# Designing a minibinder against a nematode CARD protein

The target was a CARD domain-containing protein from the nematode Plectus sambesii. Its binding site was mostly helical, with a long, largely hydrophobic surface flanked by charged residues.

Target sequence: MDELKQKAIKRHYANLVDCMNSLRVMDRLGHLLSLEEMDLIRKLQFTHQERTRELIAILLRKNEELRPFDCFIEALEDTDENHKTIAEAILKTYVCHLLVSSKCCKTFLTTAENMTMVLLSLRGAQERRFQMLEKLNTICKSLNSH

The starting design was a 67-residue minibinder with three helices.

Starting binder sequence: NNLSKKMKKRVQKILREIFIQALINGLKKIDPKAKGMSDEEVKEYARELLGEELFDKYVEKAAQVVN

The two are predicted to dock like this:
């Protein structure tokens, strides 16, 4: 799995260990996991926490070409609303990690700076126009009063 | 970035949301007229000033960093 994707999952590790139903999530990962991997997680002697740690470890080791992050996010979302909330948090963390990368961060920030500079320029022009209209209104009032 | 087409669209949606929030926060800092506005009011103030077409163009440009 890609390093930024791994980092995003690891940021939420405690929440996953505490709150993820690993068996239900695994049932949606059958196309990604081998029968041996699934049998390991199904061992009756494992606690809930042990199963979750093992499932996460397996996912983190999967080849990036298999898109294990995408599969995991979708499996969480399809499980129930509580898991969907966790999936959204992990995905948002991943996006934040993408933005910290030097290439993505620069383009994103430059776009924000350019947009802000254009906005302030347009506001300045609007303010100058209002000031000019106020001066004309004053002149018109003066002429009418003689 | 090895993301499915579906996941890439979801990442772009999140990028748009982050970008708009960054714009709102930045405008609240530097534009006295926006300082007392709610987030939604700042967003509409920016859309009104730029026009919808240009506003959407900037937001989409920011979302394309995932490509």

All structures here were modelled, and every statement about binding is a prediction drawn from them, not a measurement. Each variant was made from the running best, initially the starting design, and compared with it. Mutations always refer to the binder.

## Helix 3 and the interface edges

The first variant combined Phe55→Lys and Ala62→Val in helix 3, where Phe55 had packed against the target's Met115 and Ala62 against its Phe108. Carrying both, the binder was predicted to be far weaker than the running best, and the pair was dropped. Val62 still met Phe108, but Lys55 only grazed Met115, and three other binder residues, Leu15, Asp31 and Ala46, lost packing contacts. Replacing an aromatic ring with a charge beside methionine may have been costly, although the two mutations could not be separated.

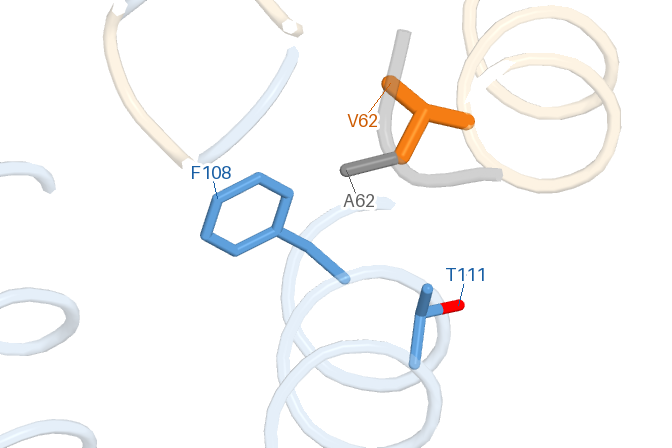
Ala62→Val beside target Phe108 and Thr111, with the old side chain in gray, the new one in orange and the target's residues in blue. Throughout, dashed lines are the polar contacts of just the one model drawn; the text follows the consensus of the predictions, so the two can differ.

Ile30→Leu altered a helix 1 residue that rested on the target's Leu120. Introducing it was expected to leave binding essentially intact, and Ile30 stayed. Leucine made the same contact, while the binder's Leu23 additionally reached target Leu119. This spot apparently accepted either branching pattern in a hydrophobic side chain of this size.

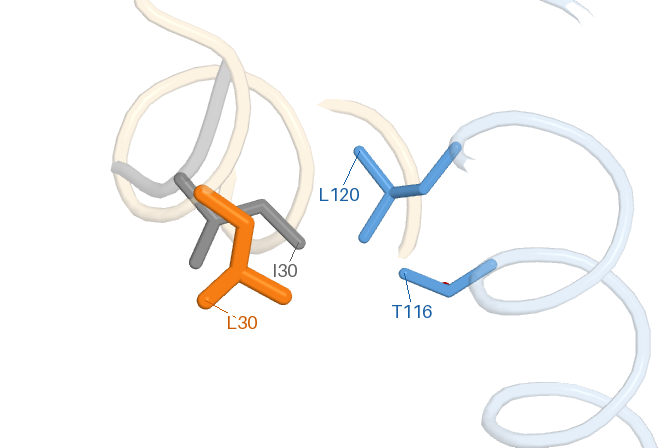
Ile30→Leu with target Thr116 and Leu120.

Leu3→Ile and Lys33→Tyr changed loops at opposite ends of the interface. Leu3 had packed on the target's Tyr94, and Lys33 had only brushed its Arg123. In the model, this variant looked like neither a better nor a worse binder, so it was not kept. Ile3 made only glancing contact with target Arg67 and Tyr94, whereas Tyr33 settled against Arg123. A small loss may have offset a small gain, or neither change mattered much.

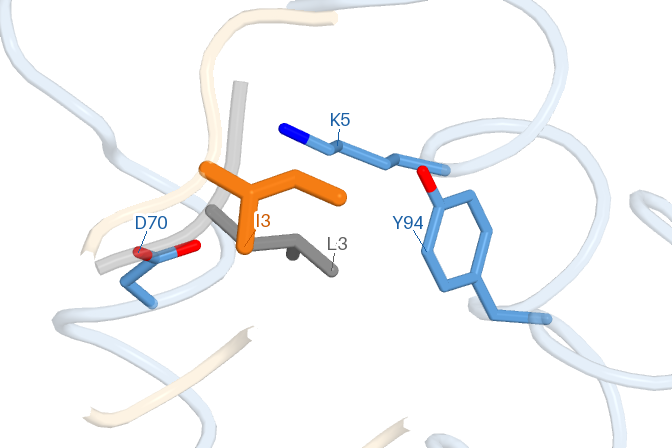
Leu3→Ile with target Lys5, Asp70 and Tyr94.

Asp31→Asn was paired with Phe55→Glu. The loop residue Asp31 had formed a salt bridge with the target's Arg123, and Phe55 had lain against its Met115. Against the target, the pair made for a far worse predicted binder and was discarded. The model could not place this variant reliably, so its contacts were unknown. Neutral asparagine cannot form a salt bridge, and glutamate is a poor partner for methionine, so either mutation could have contributed.

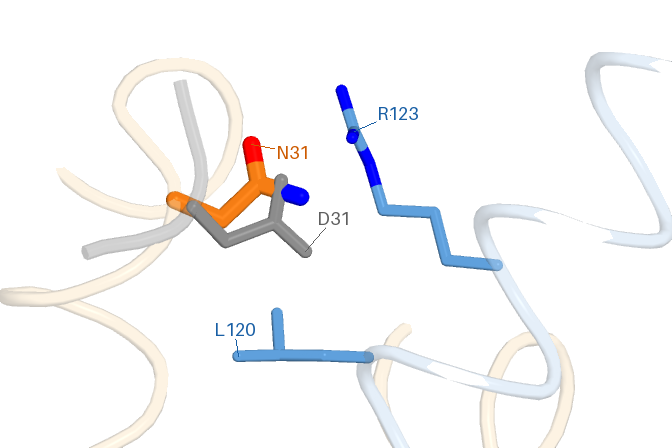
Asp31→Asn near target Leu120 and Arg123, with the variant superimposed on the earlier design's pose.

## The hydrophobic centre around target Met115

Phe19→Tyr came with Leu50→Phe. In helix 1, Phe19 had sat among the target's Phe108, Thr111, Ala112 and Met115; in helix 2, Leu50 had touched its Met115, Val118 and Leu119. Predicted affinity decreased relative to the running best, and neither mutation was retained. Both new residues kept those partners, and Tyr19 added a hydrogen bond to the Thr111 backbone. However, the binder's Asp31, Ala46 and Tyr58 lost packing contacts, suggesting that extra bulk at one or both positions disturbed the fit.

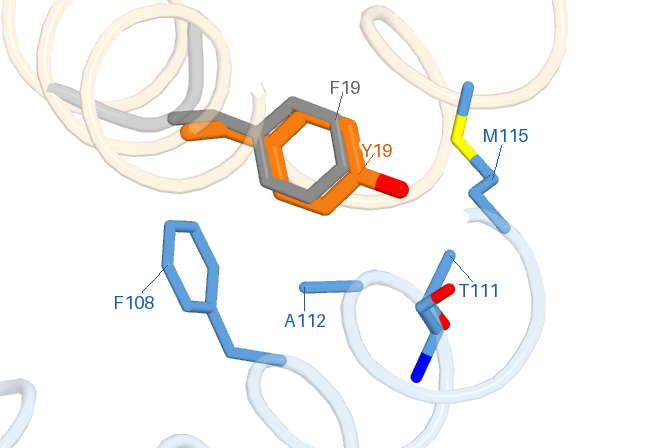
Phe19→Tyr among target Phe108, Thr111, Ala112 and Met115, with the old binder superimposed on the new pose.

Leu23→Ile changed a helix 1 residue that had packed against the target's Met115. Carrying this mutation, the binder was probably stronger, according to the model, and it became the running best. Ile23 kept Met115 and also reached target Ala112. Isoleucine branches closer to the backbone than leucine, which likely let it fill the space beside that small alanine without adding volume.

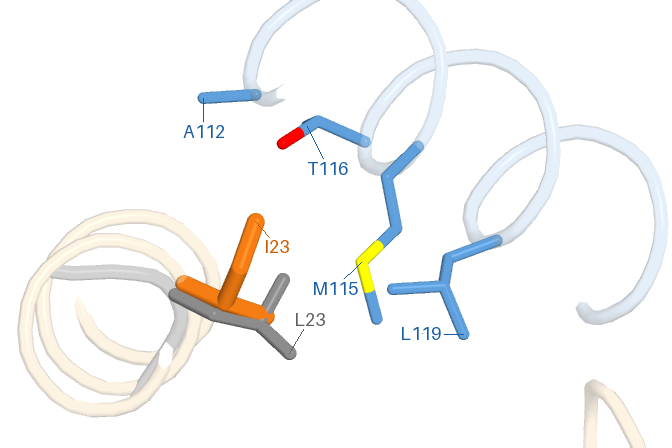
Leu23→Ile with target Ala112, Met115, Thr116 and Leu119.

On the Ile23 design, Leu27→Thr was combined with Leu50→Phe. Leu27, in helix 1, had rested on the target's Leu119, and Leu50 on its Met115, Val118 and Leu119. Introducing the pair was predicted to lower binding, and it was set aside. Phe50 kept its partners, but the shorter, polar Thr27 hardly reached target Thr116 and Leu119. The binder's Ile30 and Val66 gained contacts while its Tyr58 and Lys61 lost some. Thinner hydrophobic cover over Leu119 was one plausible cause and the bulk of Phe50 another.

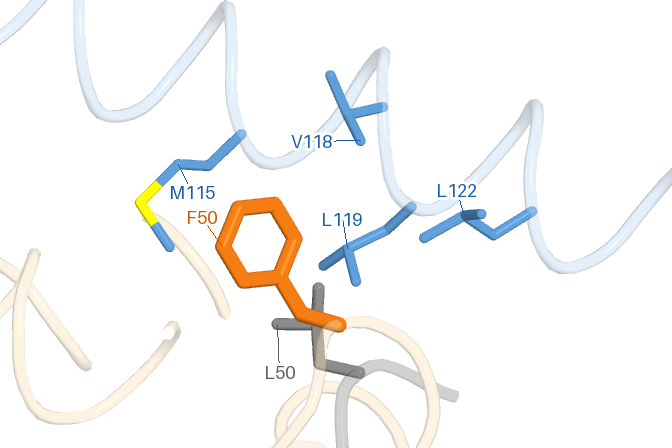
Leu50→Phe with target Met115, Val118, Leu119 and Leu122.

## Helices 2 and 3 along target Thr111 to Leu119

Lys61→Gln replaced a helix 3 residue that lay against the target's Thr111. The variant looked about equal to the running best in predicted binding, and Lys61 remained. Gln61 preserved the packing and added a hydrogen bond to Thr111. Such a bond may gain little when it merely replaces hydrogen bonds to water.

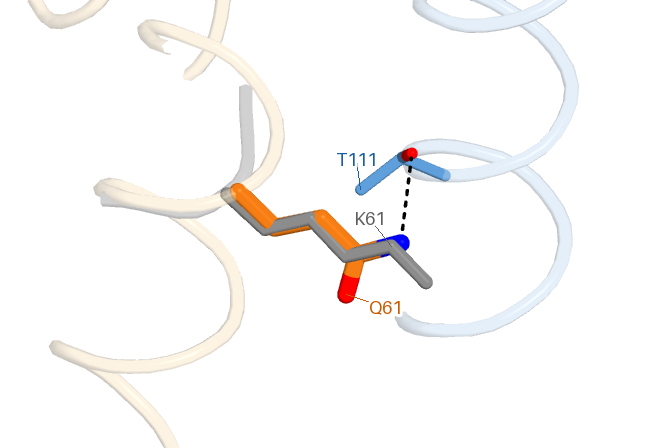
Lys61→Gln beside target Thr111.

Tyr58→Lys removed a helix 3 ring that had touched the target's Asn114 and Met115. Against the target, it made for an essentially unchanged binder in the prediction and was not adopted here. Lys58 still packed on Met115, presumably through its methylene groups, but no longer on Asn114. The binder's Leu27 gained a contact, while its Leu15, Ile18 and Ile23 each lost one. The ring seemed dispensable.

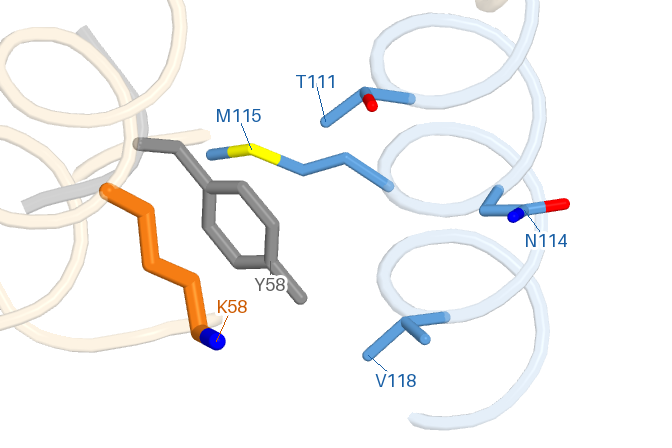
Tyr58→Lys with target Thr111, Asn114, Met115 and Val118.

Ala46→Phe enlarged a helix 2 residue that faced the target's Leu119. Computed affinity fell far below that of the running best, so alanine stayed. Phe46 reached no new partner, and the binder's Leu15, Tyr58 and Lys61 lost contacts with target Phe108, Asn114 and Thr111, respectively. Where a methyl group already touched the target, a ring probably had too little room and shifted the surrounding helices.

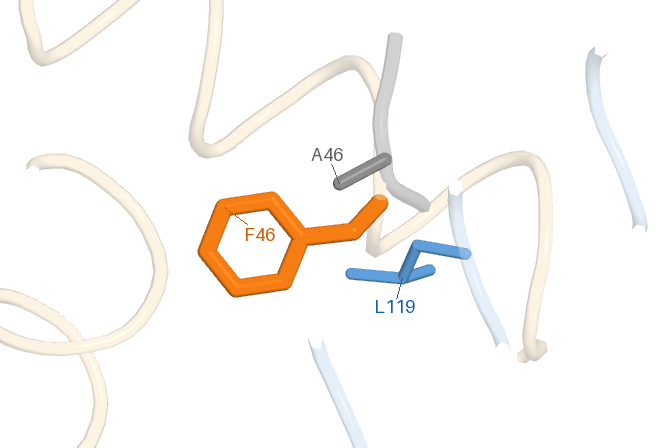
Ala46→Phe against target Leu119.

## The binder's termini and neighbouring helical turns

Leu3→Tyr changed the N-terminal loop residue that had packed on the target's Tyr94. Carrying it, the binder was expected to be weaker than the running best, and it was dropped. Tyr3 only skimmed target Lys5, Arg67, Asp70 and Tyr94, and the neighbouring binder residue Asn2 lost its hydrogen bonds to target Lys5 and Glu64. Isoleucine had been tolerated here in a double mutant despite similarly light contact, so the likelier problem was the larger ring displacing Asn2.

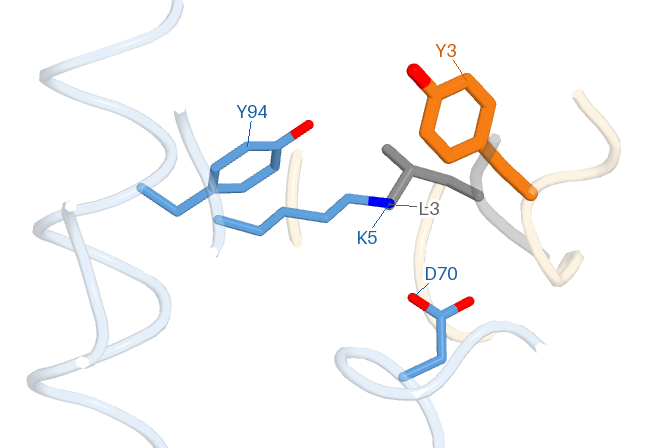
Leu3→Tyr with target Lys5, Asp70 and Tyr94.

Val66→Ala shortened a residue at the end of helix 3 that had only lightly touched the target's Leu98. Introducing it was predicted to reduce binding, and Val66 was kept. Ala66 had no persistent contact with the target. So faint an original contact did not readily explain the result.

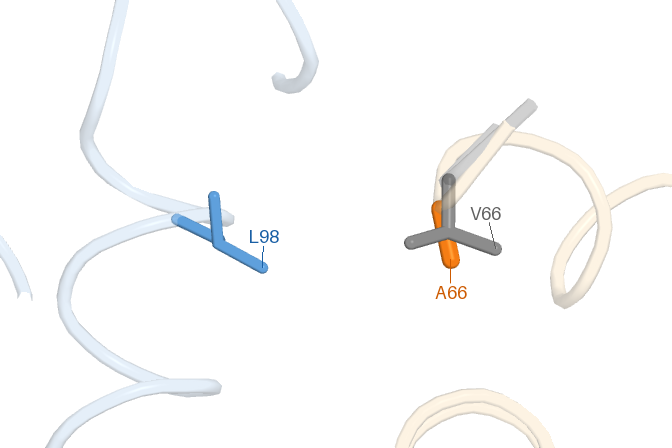
Val66→Ala near target Leu98.

Ile14→Gly was made together with Ala62→Met. Ile14, in helix 1, had packed on the target's Leu91, Lys92 and Val95, and Ala62 on its Phe108. The variant looked no better or worse in the model, and the running best stood. Gly14 scarcely touched Val95, while Met62 extended across Phe108 and target Thr111, and several contacts shifted elsewhere. Glycine removes packing and tends to destabilize helices, so Met62 may have compensated, but neither mutation was tested alone.

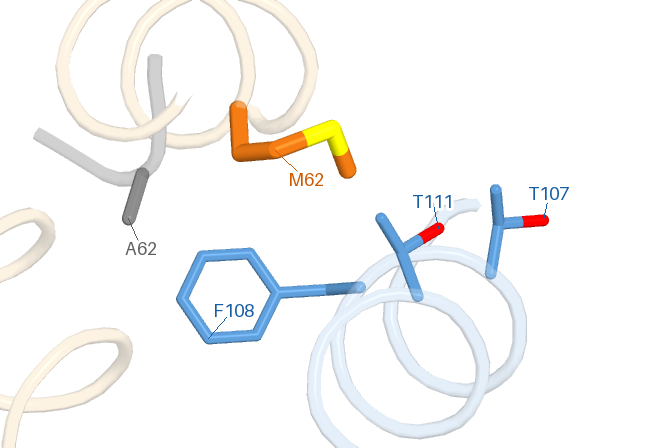
Ala62→Met with target Thr107, Phe108 and Thr111.

## Along helix 1 and its neighbours

Arg10→His accompanied Phe55→Leu. Arg10, in helix 1, had formed a salt bridge with the target's Glu77 and packed on its Leu91, while Phe55 had covered its Met115. Against the target, these made for a far worse predicted binder and were rejected. His10 still touched Leu91 but offered Glu77 only a hydrogen bond. Leu55 barely reached Met115, and the binder's Phe19 lost that contact, amid other shifts. Every replacement of Phe55 had accompanied a large predicted decline, which pointed to its ring, though a second mutation was always present.

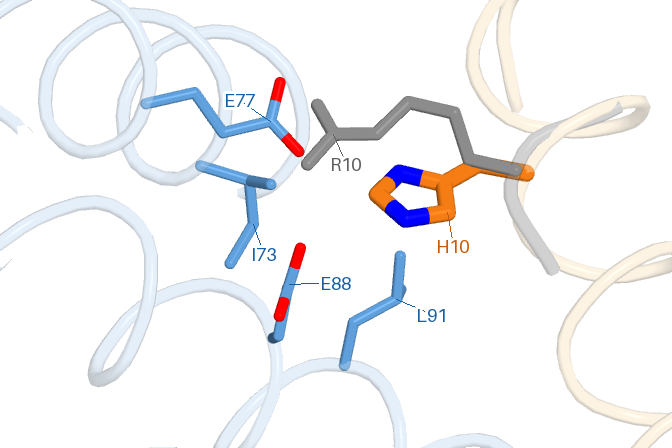
Arg10→His with target Ile73, Glu77, Glu88 and Leu91.

Arg10→Gln was paired with the reversion Ile23→Leu. Arg10 had engaged the target's Glu77 and Leu91, and Ile23 its Ala112 and Met115. Modelled affinity decreased relative to the running best, which was retained. Gln10 kept Leu91 but exchanged the salt bridge for a hydrogen bond, and Leu23 traded Ala112 for target Leu119. Because leucine was already the less favored residue at position 23, the reversion might have sufficed, leaving the value of the salt bridge uncertain.

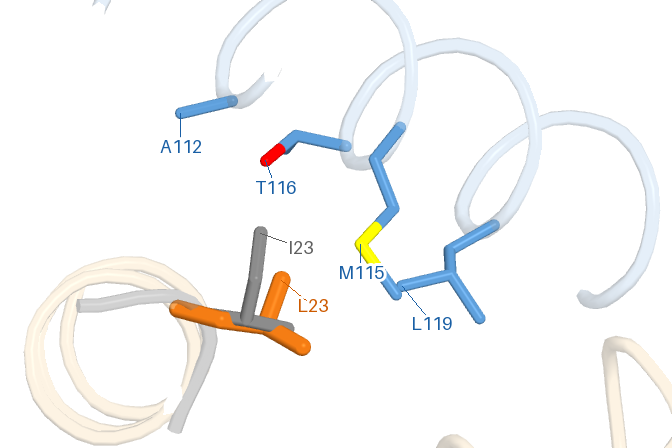
Ile23→Leu with target Ala112, Met115, Thr116 and Leu119.

Ala22→Met was combined with Tyr58→Lys. Ala22, in helix 1, had made no lasting contact with the target, while Tyr58 had touched its Asn114 and Met115. Carrying both, the binder was predicted to be stronger, and it became the running best. Met22 reached target Phe108, Leu109 and Ala112, and Lys58 kept Met115. Elsewhere in the binder, Leu27, Ile30 and Val66 gained contacts, while Leu15, Ile18 and Leu50 each lost one. Since Tyr58→Lys alone had been neutral on the same design, the gain likely came from flexible methionine covering additional hydrophobic surface.

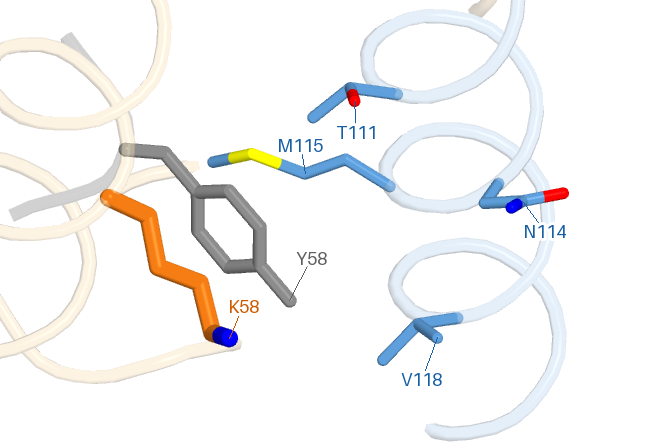
Tyr58→Lys, here in the variant also carrying Met22, with target Thr111, Asn114, Met115 and Val118.

On that design, Leu27→Tyr replaced a residue packed against the target's Thr116 and Leu119. Introducing it was expected to lower binding, so Leu27 remained. Tyr27 kept both partners and added target Leu120. The binder's Lys33 formed a salt bridge with target Glu127 but also approached the like-charged Arg123. That repulsion, or strain from accommodating the ring, may have outweighed the added contacts.

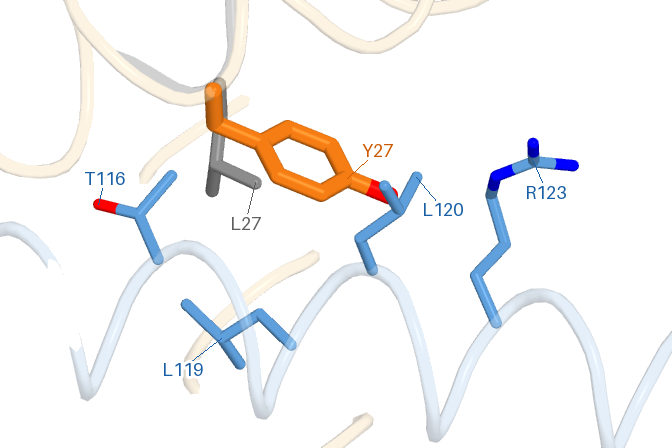
Leu27→Tyr with target Thr116, Leu119, Leu120 and Arg123.

## What the target wanted from a binder

The best design overall carried Ala22→Met, Leu23→Ile and Tyr58→Lys. It was predicted to bind far better than the starting design, with a confidently modelled interface.

Final binder sequence: NNLSKKMKKRVQKILREIFIQMIINGLKKIDPKAKGMSDEEVKEYARELLGEELFDKKVEKAAQVVN

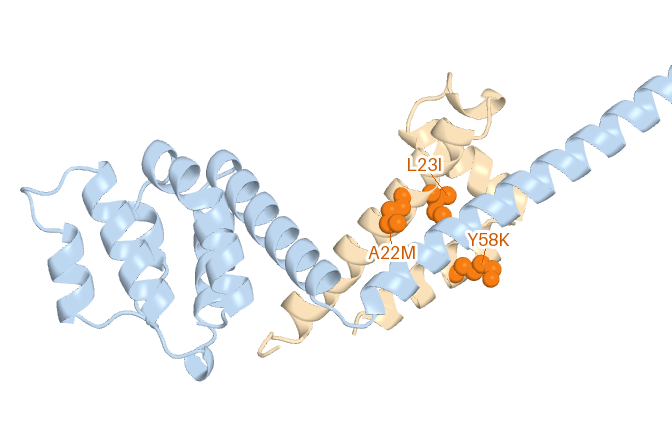
The whole final complex, with the target in pale blue, the binder in pale orange and the side chains that differ from the start as orange spheres.

The predictions favored close hydrophobic packing along the target helix from Phe108 to Leu120. On the binder, this meant a long, flexible methionine at 22 and a β-branched isoleucine at 23, both meeting target Ala112 alongside Phe19. They also favored medium aliphatic residues at 27 and 30, a small alanine at 46 and valine over alanine at 66. Keeping Phe19, Leu50 and especially Phe55 around target Met115 looked prudent, although that evidence came only from double mutants.

Toward the edges, the modelled interface relied on the binder's Asn2 and Ser4 for hydrogen bonds and on its Met7, Val11 and Ile14 for packing around target Leu91 and Val95. Binder Arg10 and Asp31 formed salt bridges with target Glu77 and Arg123, whose individual worth was never isolated. Positions 58 and 61 tolerated long polar side chains. The predictions argued against aromatic rings at 3, 27 and 46, and probably 50, and against charged or smaller residues at 55. Added bulk was favored where it reached hydrophobic surface from a position with room to spare, while an extra hydrogen bond or contact did not by itself ensure a predicted gain.